The surface this binder covers on the [ribosomal protein bS18]-alanine N-acetyltransferase from Peptoniphilus mixes nonpolar and aromatic side chains on strands and loops with polar ones on helices. Acidic residues are scattered across it.

Target sequence: MKKITRIANKKDVDAIYEIEVENFEFPWSKNSIENAIVKDDLQDIIITEVDRKIVGYISYMIVFDEIHIANVAVKSEFRGQKISLDLFDFLTKMADEKKLKITLEVEEKNKIAFNLYRKYNFKILGKRNDYYGIDRDAYIMWRE

Starting minibinder, 68 residues: FEPLPGKEGRNLNIAVRAVLRRLSGDARERFVEAAERVYELFRTTPPDDPALQAEMQRLVAFGQRLAQ

Here is the predicted structure of the unmutated complex.
């Protein structure tokens, strides 16, 4: 089993879109994904491949010296195979090399994601009430 | 600003908040005026139009220059 984690390119758009459709009620369009990869200096996407199949991604923006994570998604059949660790190992290594901070928002009730972020030294700096809907608050987390 | 829906709108919300945390006074007011115009463009334009991403990039670059 060969795992590769890398920055996405134009050829990855269809595969990322498939993950989007599986994971989100309102997925990015293929055009929006392509624009983020090709035309947007602020945005980028990290993907993980398993045996040449793209199985997960992180989308993010860099503003100032801060990486702002927008989405993290893994194909359902690959959950439990530590794909998020491959993604976050890559992201945090890149952030450290470039001296970038990382921030994200995570639903308070999402304990699996929260525990993952704590493993990567994210700390809670704040909370937004009703961010994901009524009584669905978000923690704001930062990694120095 | 009222948060925009959708993933493209969420990206703008994130970018604007990141810039606003670095600005104060007149610089902040100037950025808010520019951001309001970009928010209106996002509300009235199909979300996959490349003009939206271009305008977000210009807005963020403007905010970064104001923060220097």
């Amino acid at each position: 089993m060969k795992k590769i984690t890398r920055i996405a390119n134009k050829k990855d758009v269809d595969a990322i879109y498939e993950i989007e459709v599986e994971n989100f009620e309102f997925p990015w369009s293929k055009n929006s994904i392509e624009n983020a990869i090709v035309k947007d200096d602020l945005q980028d996407i990290i993907i993980t491949e398993v045996d040449r199949k793209i199985v997960g991604y992180i989308s993010y923006m860099i503003v100032f010296d801060e990486i702002h994570i927008a989405n993290v998604a893994v194909k359902s059949e690959f959950r439990g195979q530590k794909i998020s660790l491959d993604l976050f190992d890559f992201l945090t290594k890149m952030a450290d090399e470039k001296k970038l901070k990382i921030t994200l928002e995570v639903e308070e009730k999402n304990k699996i994601a929260f525990n993952l972020y704590r493993k990567y030294n994210f700390k809670i700096l704040g909370k937004r009430n009703d961010y994901y809907g009524i009584d669905r608050d978000a923690y704001i987390m930062w990694r120095e | 600003f009222e948060p925009l829906p959708g993933k493209e709108g969420r990206n703008l919300n994130i970018a604007v908040r990141a810039v606003l945390r670095r600005l104060s006074g007149d610089a902040r007011e100037r950025f808010v005026e520019a951001a309001e115009r970009v928010y209106e463009l996002f509300r009235t334009t199909p979300p996959d139009d490349p003009a939206l991403q271009a305008e977000m990039q210009r807005l963020v670059a403007f905010g970064q220059r104001l923060a220097q």

All structures and binding effects here are model predictions, not experimental findings. The binder meets the target through helix 1, helix 3 and a loop. Each variant is compared with its parent, the best design so far.

## E8K

Problem: Binder E8, in helix 1, hydrogen-bonds to target S32. Is E8K an upgrade for binding?

Solution: No, it is a predicted downgrade, so the parent stays. K8 finds no steady partner, which suggests the bond to S32 matters.

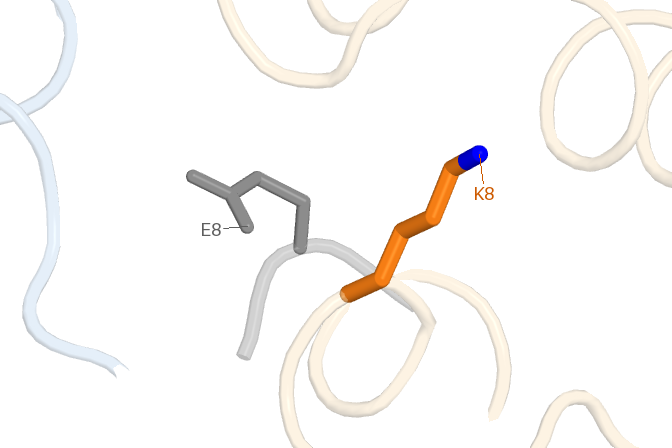
E8K, with the old side chain gray and the new one orange; target residues, where drawn in close-ups, are blue. The close-ups each come from a single predicted structure, whose polar contacts are dashed; the text goes by what most predictions agree on, which may be fewer bonds.

## R17Y

Problem: Binder R17, in helix 1, forms a salt bridge with target E105 but sits near the target's positive R128. Does binding go down after R17Y?

Solution: No, predicted binding stays level, and R17 is retained. Tyrosine makes no steady contact, so losing an attraction and a repulsion may cancel out.

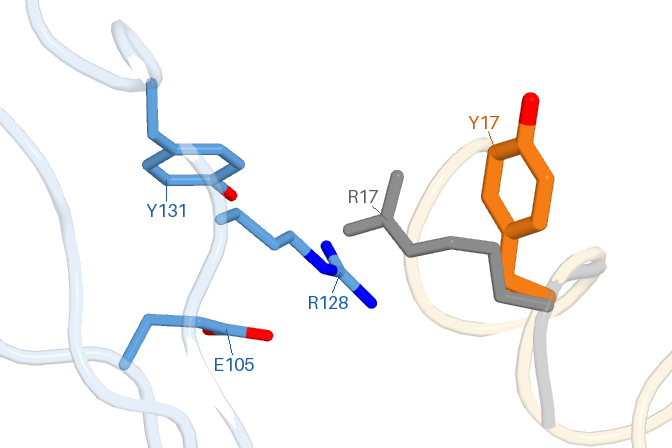
R17Y with target E105, R128 and Y131.

## E8W, Q57D and Q64I

Problem: Binder E8 bonds to target S32. In helix 3, Q57 touches target K39, D40 and L42, while Q64 rests on target F64. How do E8W, Q57D and Q64I affect binding?

Solution: Very negatively in the prediction, and all are dropped. The binder cannot be placed reliably, so contacts cannot explain the loss.

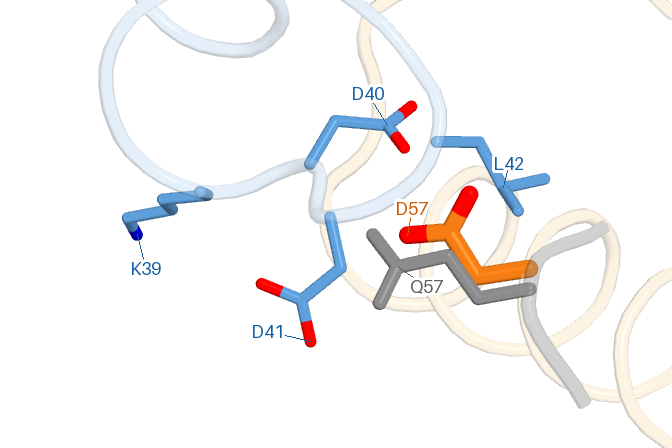
Q57D with target K39, D40, D41 and L42.

## P3R

Problem: Binder P3, in the opening loop, has no steady target contact. Is P3R neutral for binding?

Solution: No, it is predicted to be beneficial, and this variant becomes the parent. R3 only grazes target D130 and Y131. Attraction to the acidic surface may help, though contacts also shift elsewhere.

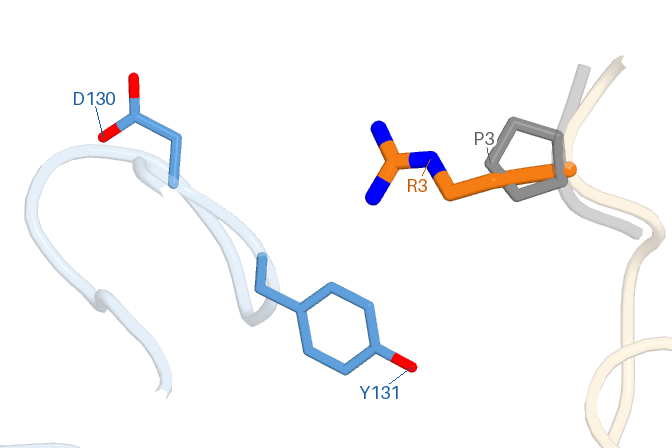
P3R with target D130 and Y131.

## R21N

Problem: Binder R21, in helix 1, forms a salt bridge with target E66. Is R21N an upgrade?

Solution: No, it is modelled as a sideways move, and R21 stays. N21 loses the bridge, perhaps offset by new packing of binder I14 against target M61 and A70.

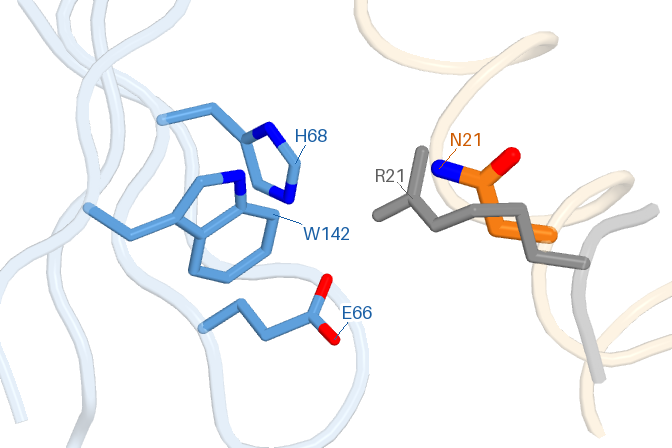
R21N with target E66, H68 and W142.

## R3A, R10Y and Q53R

Problem: Binder R3 brushes target D130 and Y131, R10 in helix 1 bonds to the backbone of target A70, and Q53 in helix 3 bonds to target N35. Does binding fall with R3A, R10Y and Q53R?

Solution: Yes, predicted binding falls sharply, and the parent stands. With no dependable model of the complex, no single replacement can be blamed.

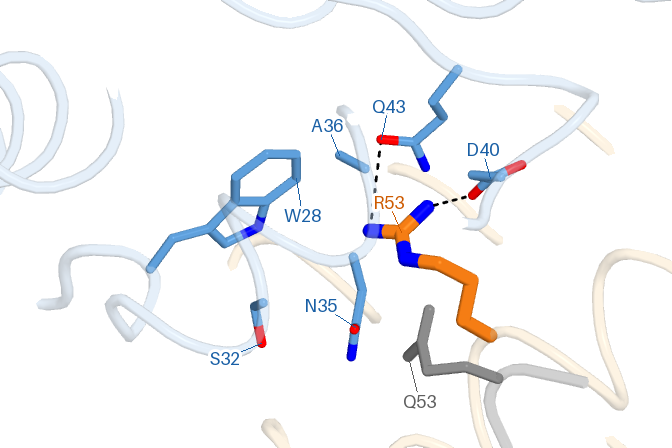
Q53R with nearby target residues, including N35, D40 and Q43.

## N11D, I14V and D48E

Problem: In binder helix 1, N11 touches target M61 and I14 touches target H68. The binder's loop residue D48 bonds to target S29 and N31. What do N11D, I14V and D48E do to binding?

Solution: They are predicted to weaken it greatly and are discarded. D11 gains a bond to target Q43 and V14 still reaches H68, but E48 loses the hydrogen bonds to S29 and N31. Binder R10 also loses its backbone partner. Either loss could contribute.

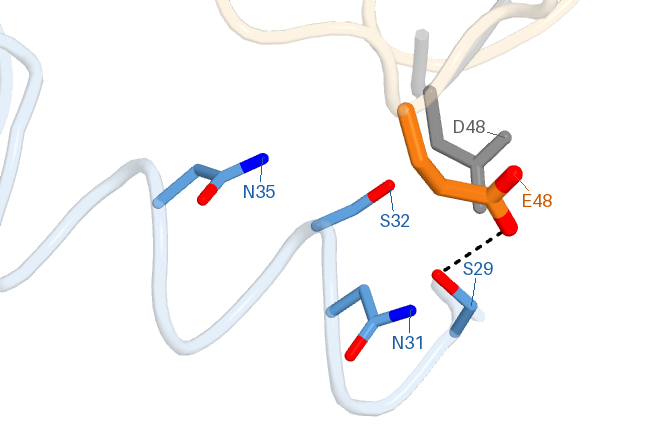
D48E with target S29, N31, S32 and N35.

## N11Y

Problem: Binder N11 lies against target M61. Is N11Y a neutral change?

Solution: Yes, it is computed to be neutral and is not kept. Y11 touches target W28, Q43, M61 and A70 and hydrogen-bonds to S59. The cost of accommodating a bulky ring may offset these contacts.

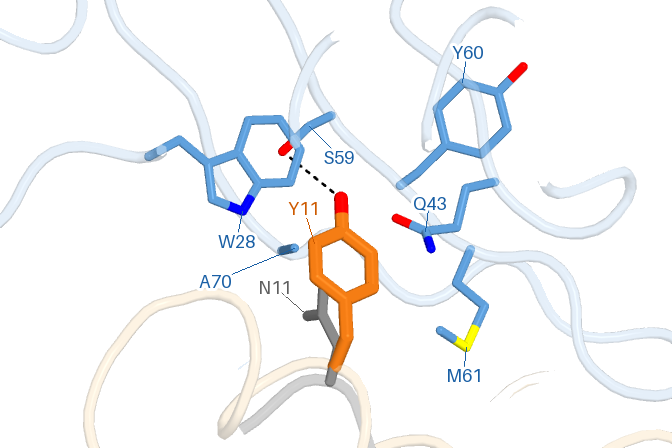
N11Y with target W28, Q43, S59, Y60, M61 and A70.

## R3I, A18V and Q64F

Problem: Binder R3 grazes target D130 and Y131, and A18 in helix 1 meets target V63. Binder Q64 touches target V63 and F64, bonding to the latter's backbone. Are R3I, A18V and Q64F an upgrade?

Solution: No, they are a predicted downgrade and are left behind. Positions 18 and 64 add nonpolar packing, but I3 has no steady contact and phenylalanine cannot make glutamine's hydrogen bond. The lost polar interactions may outweigh the gains.

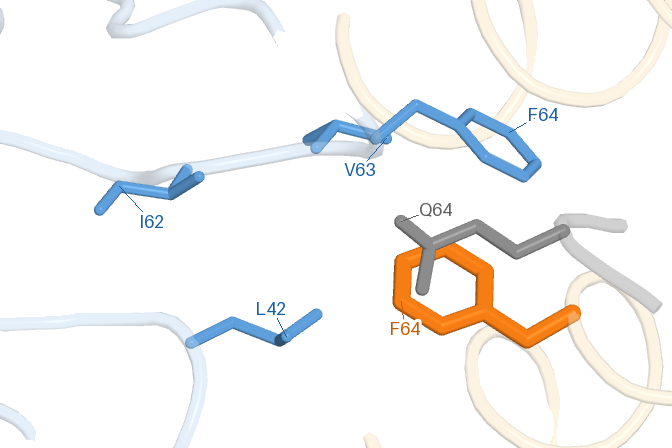
Q64F with target L42, I62, V63 and F64.

## Q57E

Problem: Binder Q57 rests against target D40. Does binding drop after Q57E?

Solution: No, it is expected to stay level, and Q57 remains. E57 puts negative charge near target D41, possibly balanced by new contacts from binder K7 and E8.

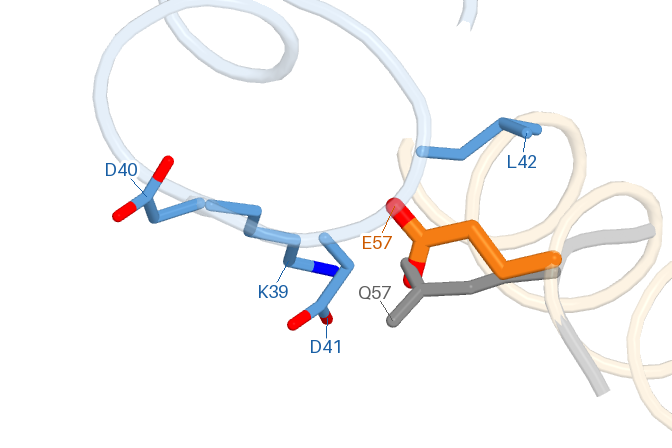
Q57E with target K39, D40, D41 and L42.

## K7F, E8Q and V60I

Problem: Binder K7, in helix 1, forms a salt bridge with target E20 and touches F24, W28 and N71. Binder E8 bonds to target S32, and V60 in helix 3 meets target L42 and V63. How is binding affected by K7F, E8Q and V60I?

Solution: Very negatively, by prediction, so the parent stays. Q8 keeps the S32 bond, but F7 loses E20 and F24, and I60 loses V63. The missing salt bridge is one plausible cause.

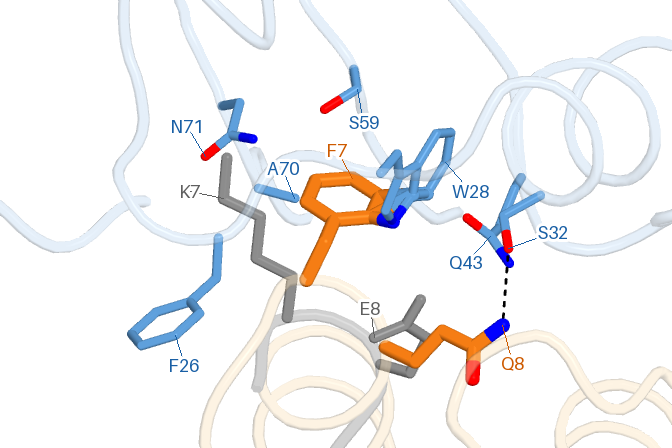
K7F and E8Q with target residues including W28, S32 and N71.

## K7L

Problem: Binder K7 pairs its charge with target E20 and lies along F24, W28 and N71. Is K7L alone neutral?

Solution: No, it is predicted to be detrimental, and K7 stays. Like phenylalanine, leucine keeps W28 and N71 but loses E20 and F24. The site appears to need lysine's reach and charge.

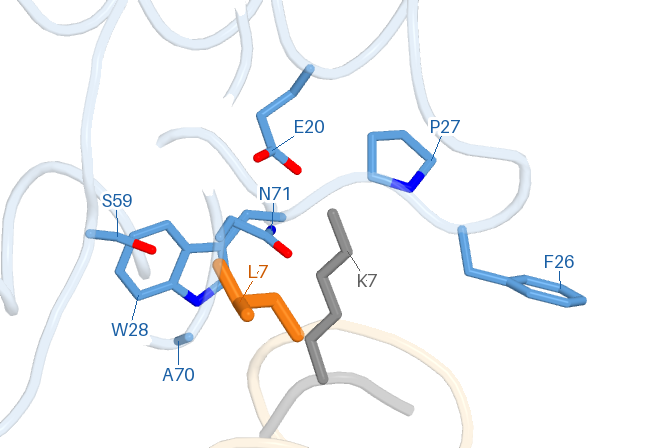
K7L with target residues including E20, W28 and N71.

## E8L

Problem: Binder E8 both touches and hydrogen-bonds to target S32. Does E8L improve on the parent?

Solution: No, it is a modelled downgrade and is dropped. L8 merely skims target W28 and Q43. As with lysine, losing the S32 bond is the likely cost.

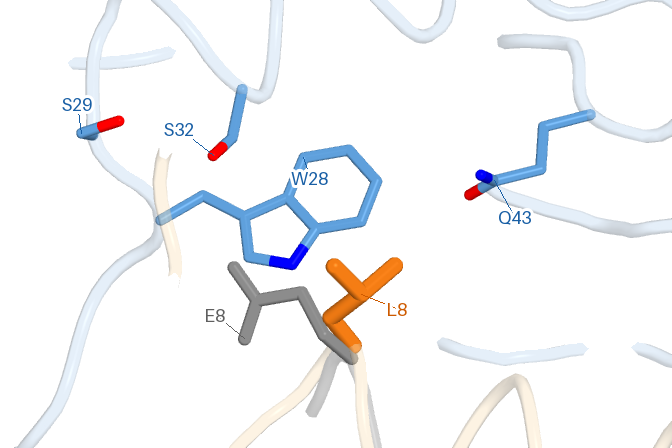
E8L with target W28, S29, S32 and Q43.

## N11L

Problem: Binder N11 sets a polar side chain against target M61. Does binding go down with N11L?

Solution: No, predicted binding goes up instead, making this the new parent. L11 nestles against target W28, M61 and A70. Leucine probably suits this nonpolar patch without tyrosine's bulk or polar hydroxyl.

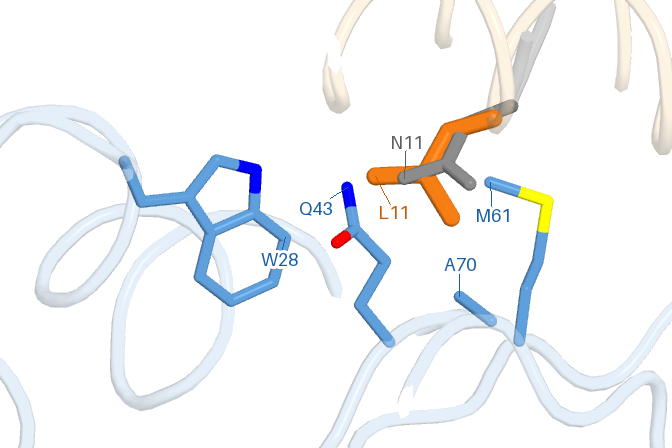
N11L with target W28, Q43, M61 and A70.

## N13E

Problem: Binder N13, in helix 1, has no steady target partner. How does N13E affect binding?

Solution: Hardly at all in the prediction, so the parent is unchanged. E13 also lacks a partner, which probably explains the indifference.

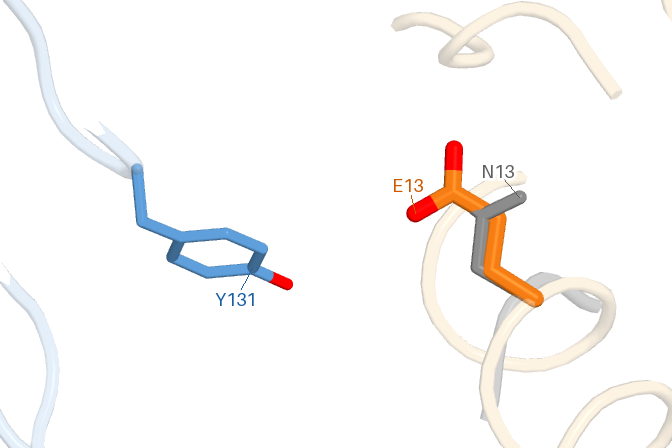
N13E with target Y131.

## E2K

Problem: Binder E2, in the opening loop, makes no lasting target contact. Is E2K neutral?

Solution: Yes, it is predicted to be neutral, and the parent stands. K2 makes no steady contact either, so the reversed charge may be too distant to matter alone.

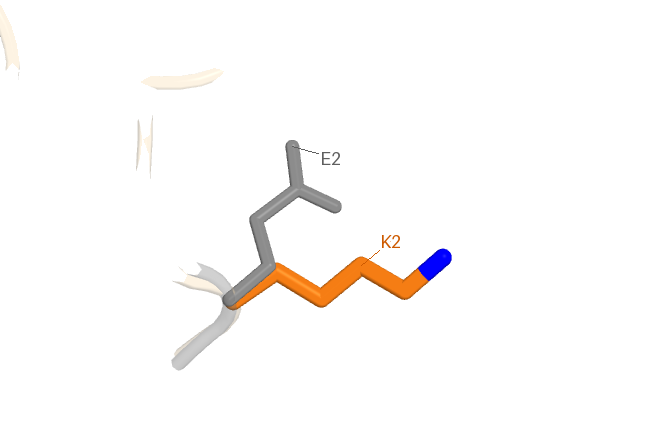
E2K, with no target residue close enough to draw.

## E2K, N13E and Q53S

Problem: Binder E2 and N13 lack steady contacts, while Q53 touches and bonds to target N35. Are E2K, N13E and Q53S together an upgrade?

Solution: Yes, they are a predicted upgrade, and all are kept. K2 and E13 remain unengaged, but S53 touches and hydrogen-bonds to target D40. Binder A15 and M56 now meet target M61, and binder Q57 bonds to the backbone of target D41. The other two replacements are neutral singly, which points to the smaller serine allowing a closer fit. However, Q53S is never tested alone, and the three may cooperate.

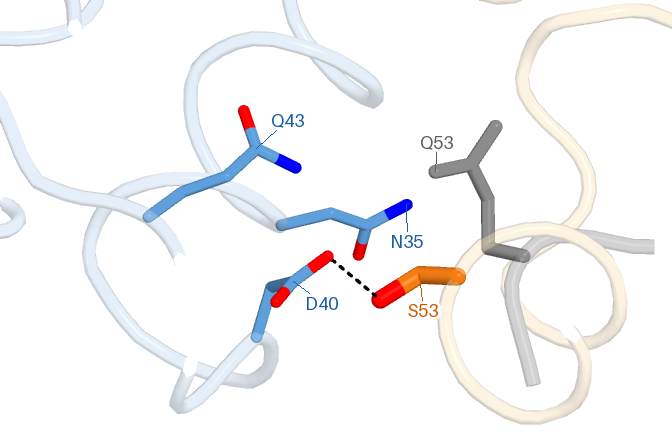
Q53S with target N35, D40 and Q43.

## The resulting design

The best design carries E2K, P3R, N11L, N13E and Q53S. It is predicted to bind far better than the start, with a confidently modelled interface.

Final sequence: FKRLPGKEGRLLEIAVRAVLRRLSGDARERFVEAAERVYELFRTTPPDDPALSAEMQRLVAFGQRLAQ

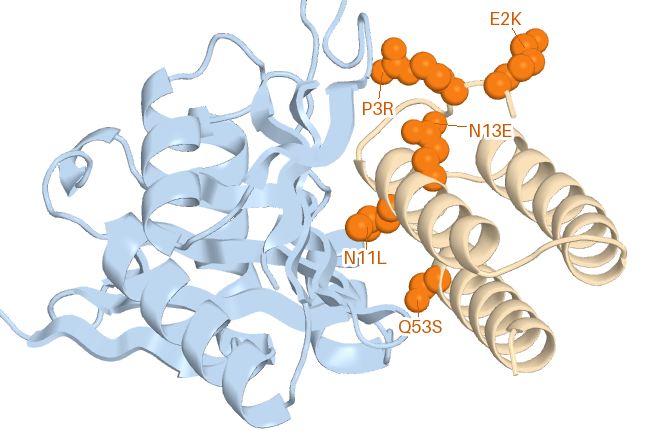
The final complex, with the target pale blue, the binder pale orange and side chains that differ from the start as orange spheres.

## What this target wants

The predictions favor a binder whose helix 1 offers lysine at 7 for target E20 and the nearby aromatic rings, glutamate at 8 for target S32, and leucine at 11 for target W28 and M61. Nonpolar side chains at binder positions 14, 15, 18, 19, 56, 60 and 67 cover target L42, M61, V63, F64 and H68, though none is tested singly.

Around that core, the models favor arginine at binder position 3 and, alongside K2 and E13, serine at 53 facing target D40. Binder R10, R21 and R22 pair with target acids, and binder D48 bonds to target N31. Positions 17 and 21 each tolerate losing a salt bridge.

The predictions argue against a nonpolar residue at binder position 7, or a side chain at 8 that gives up the S32 bond. Bulk alone is no remedy: at 11, tyrosine touches more of the target, yet leucine gives the better predicted binding.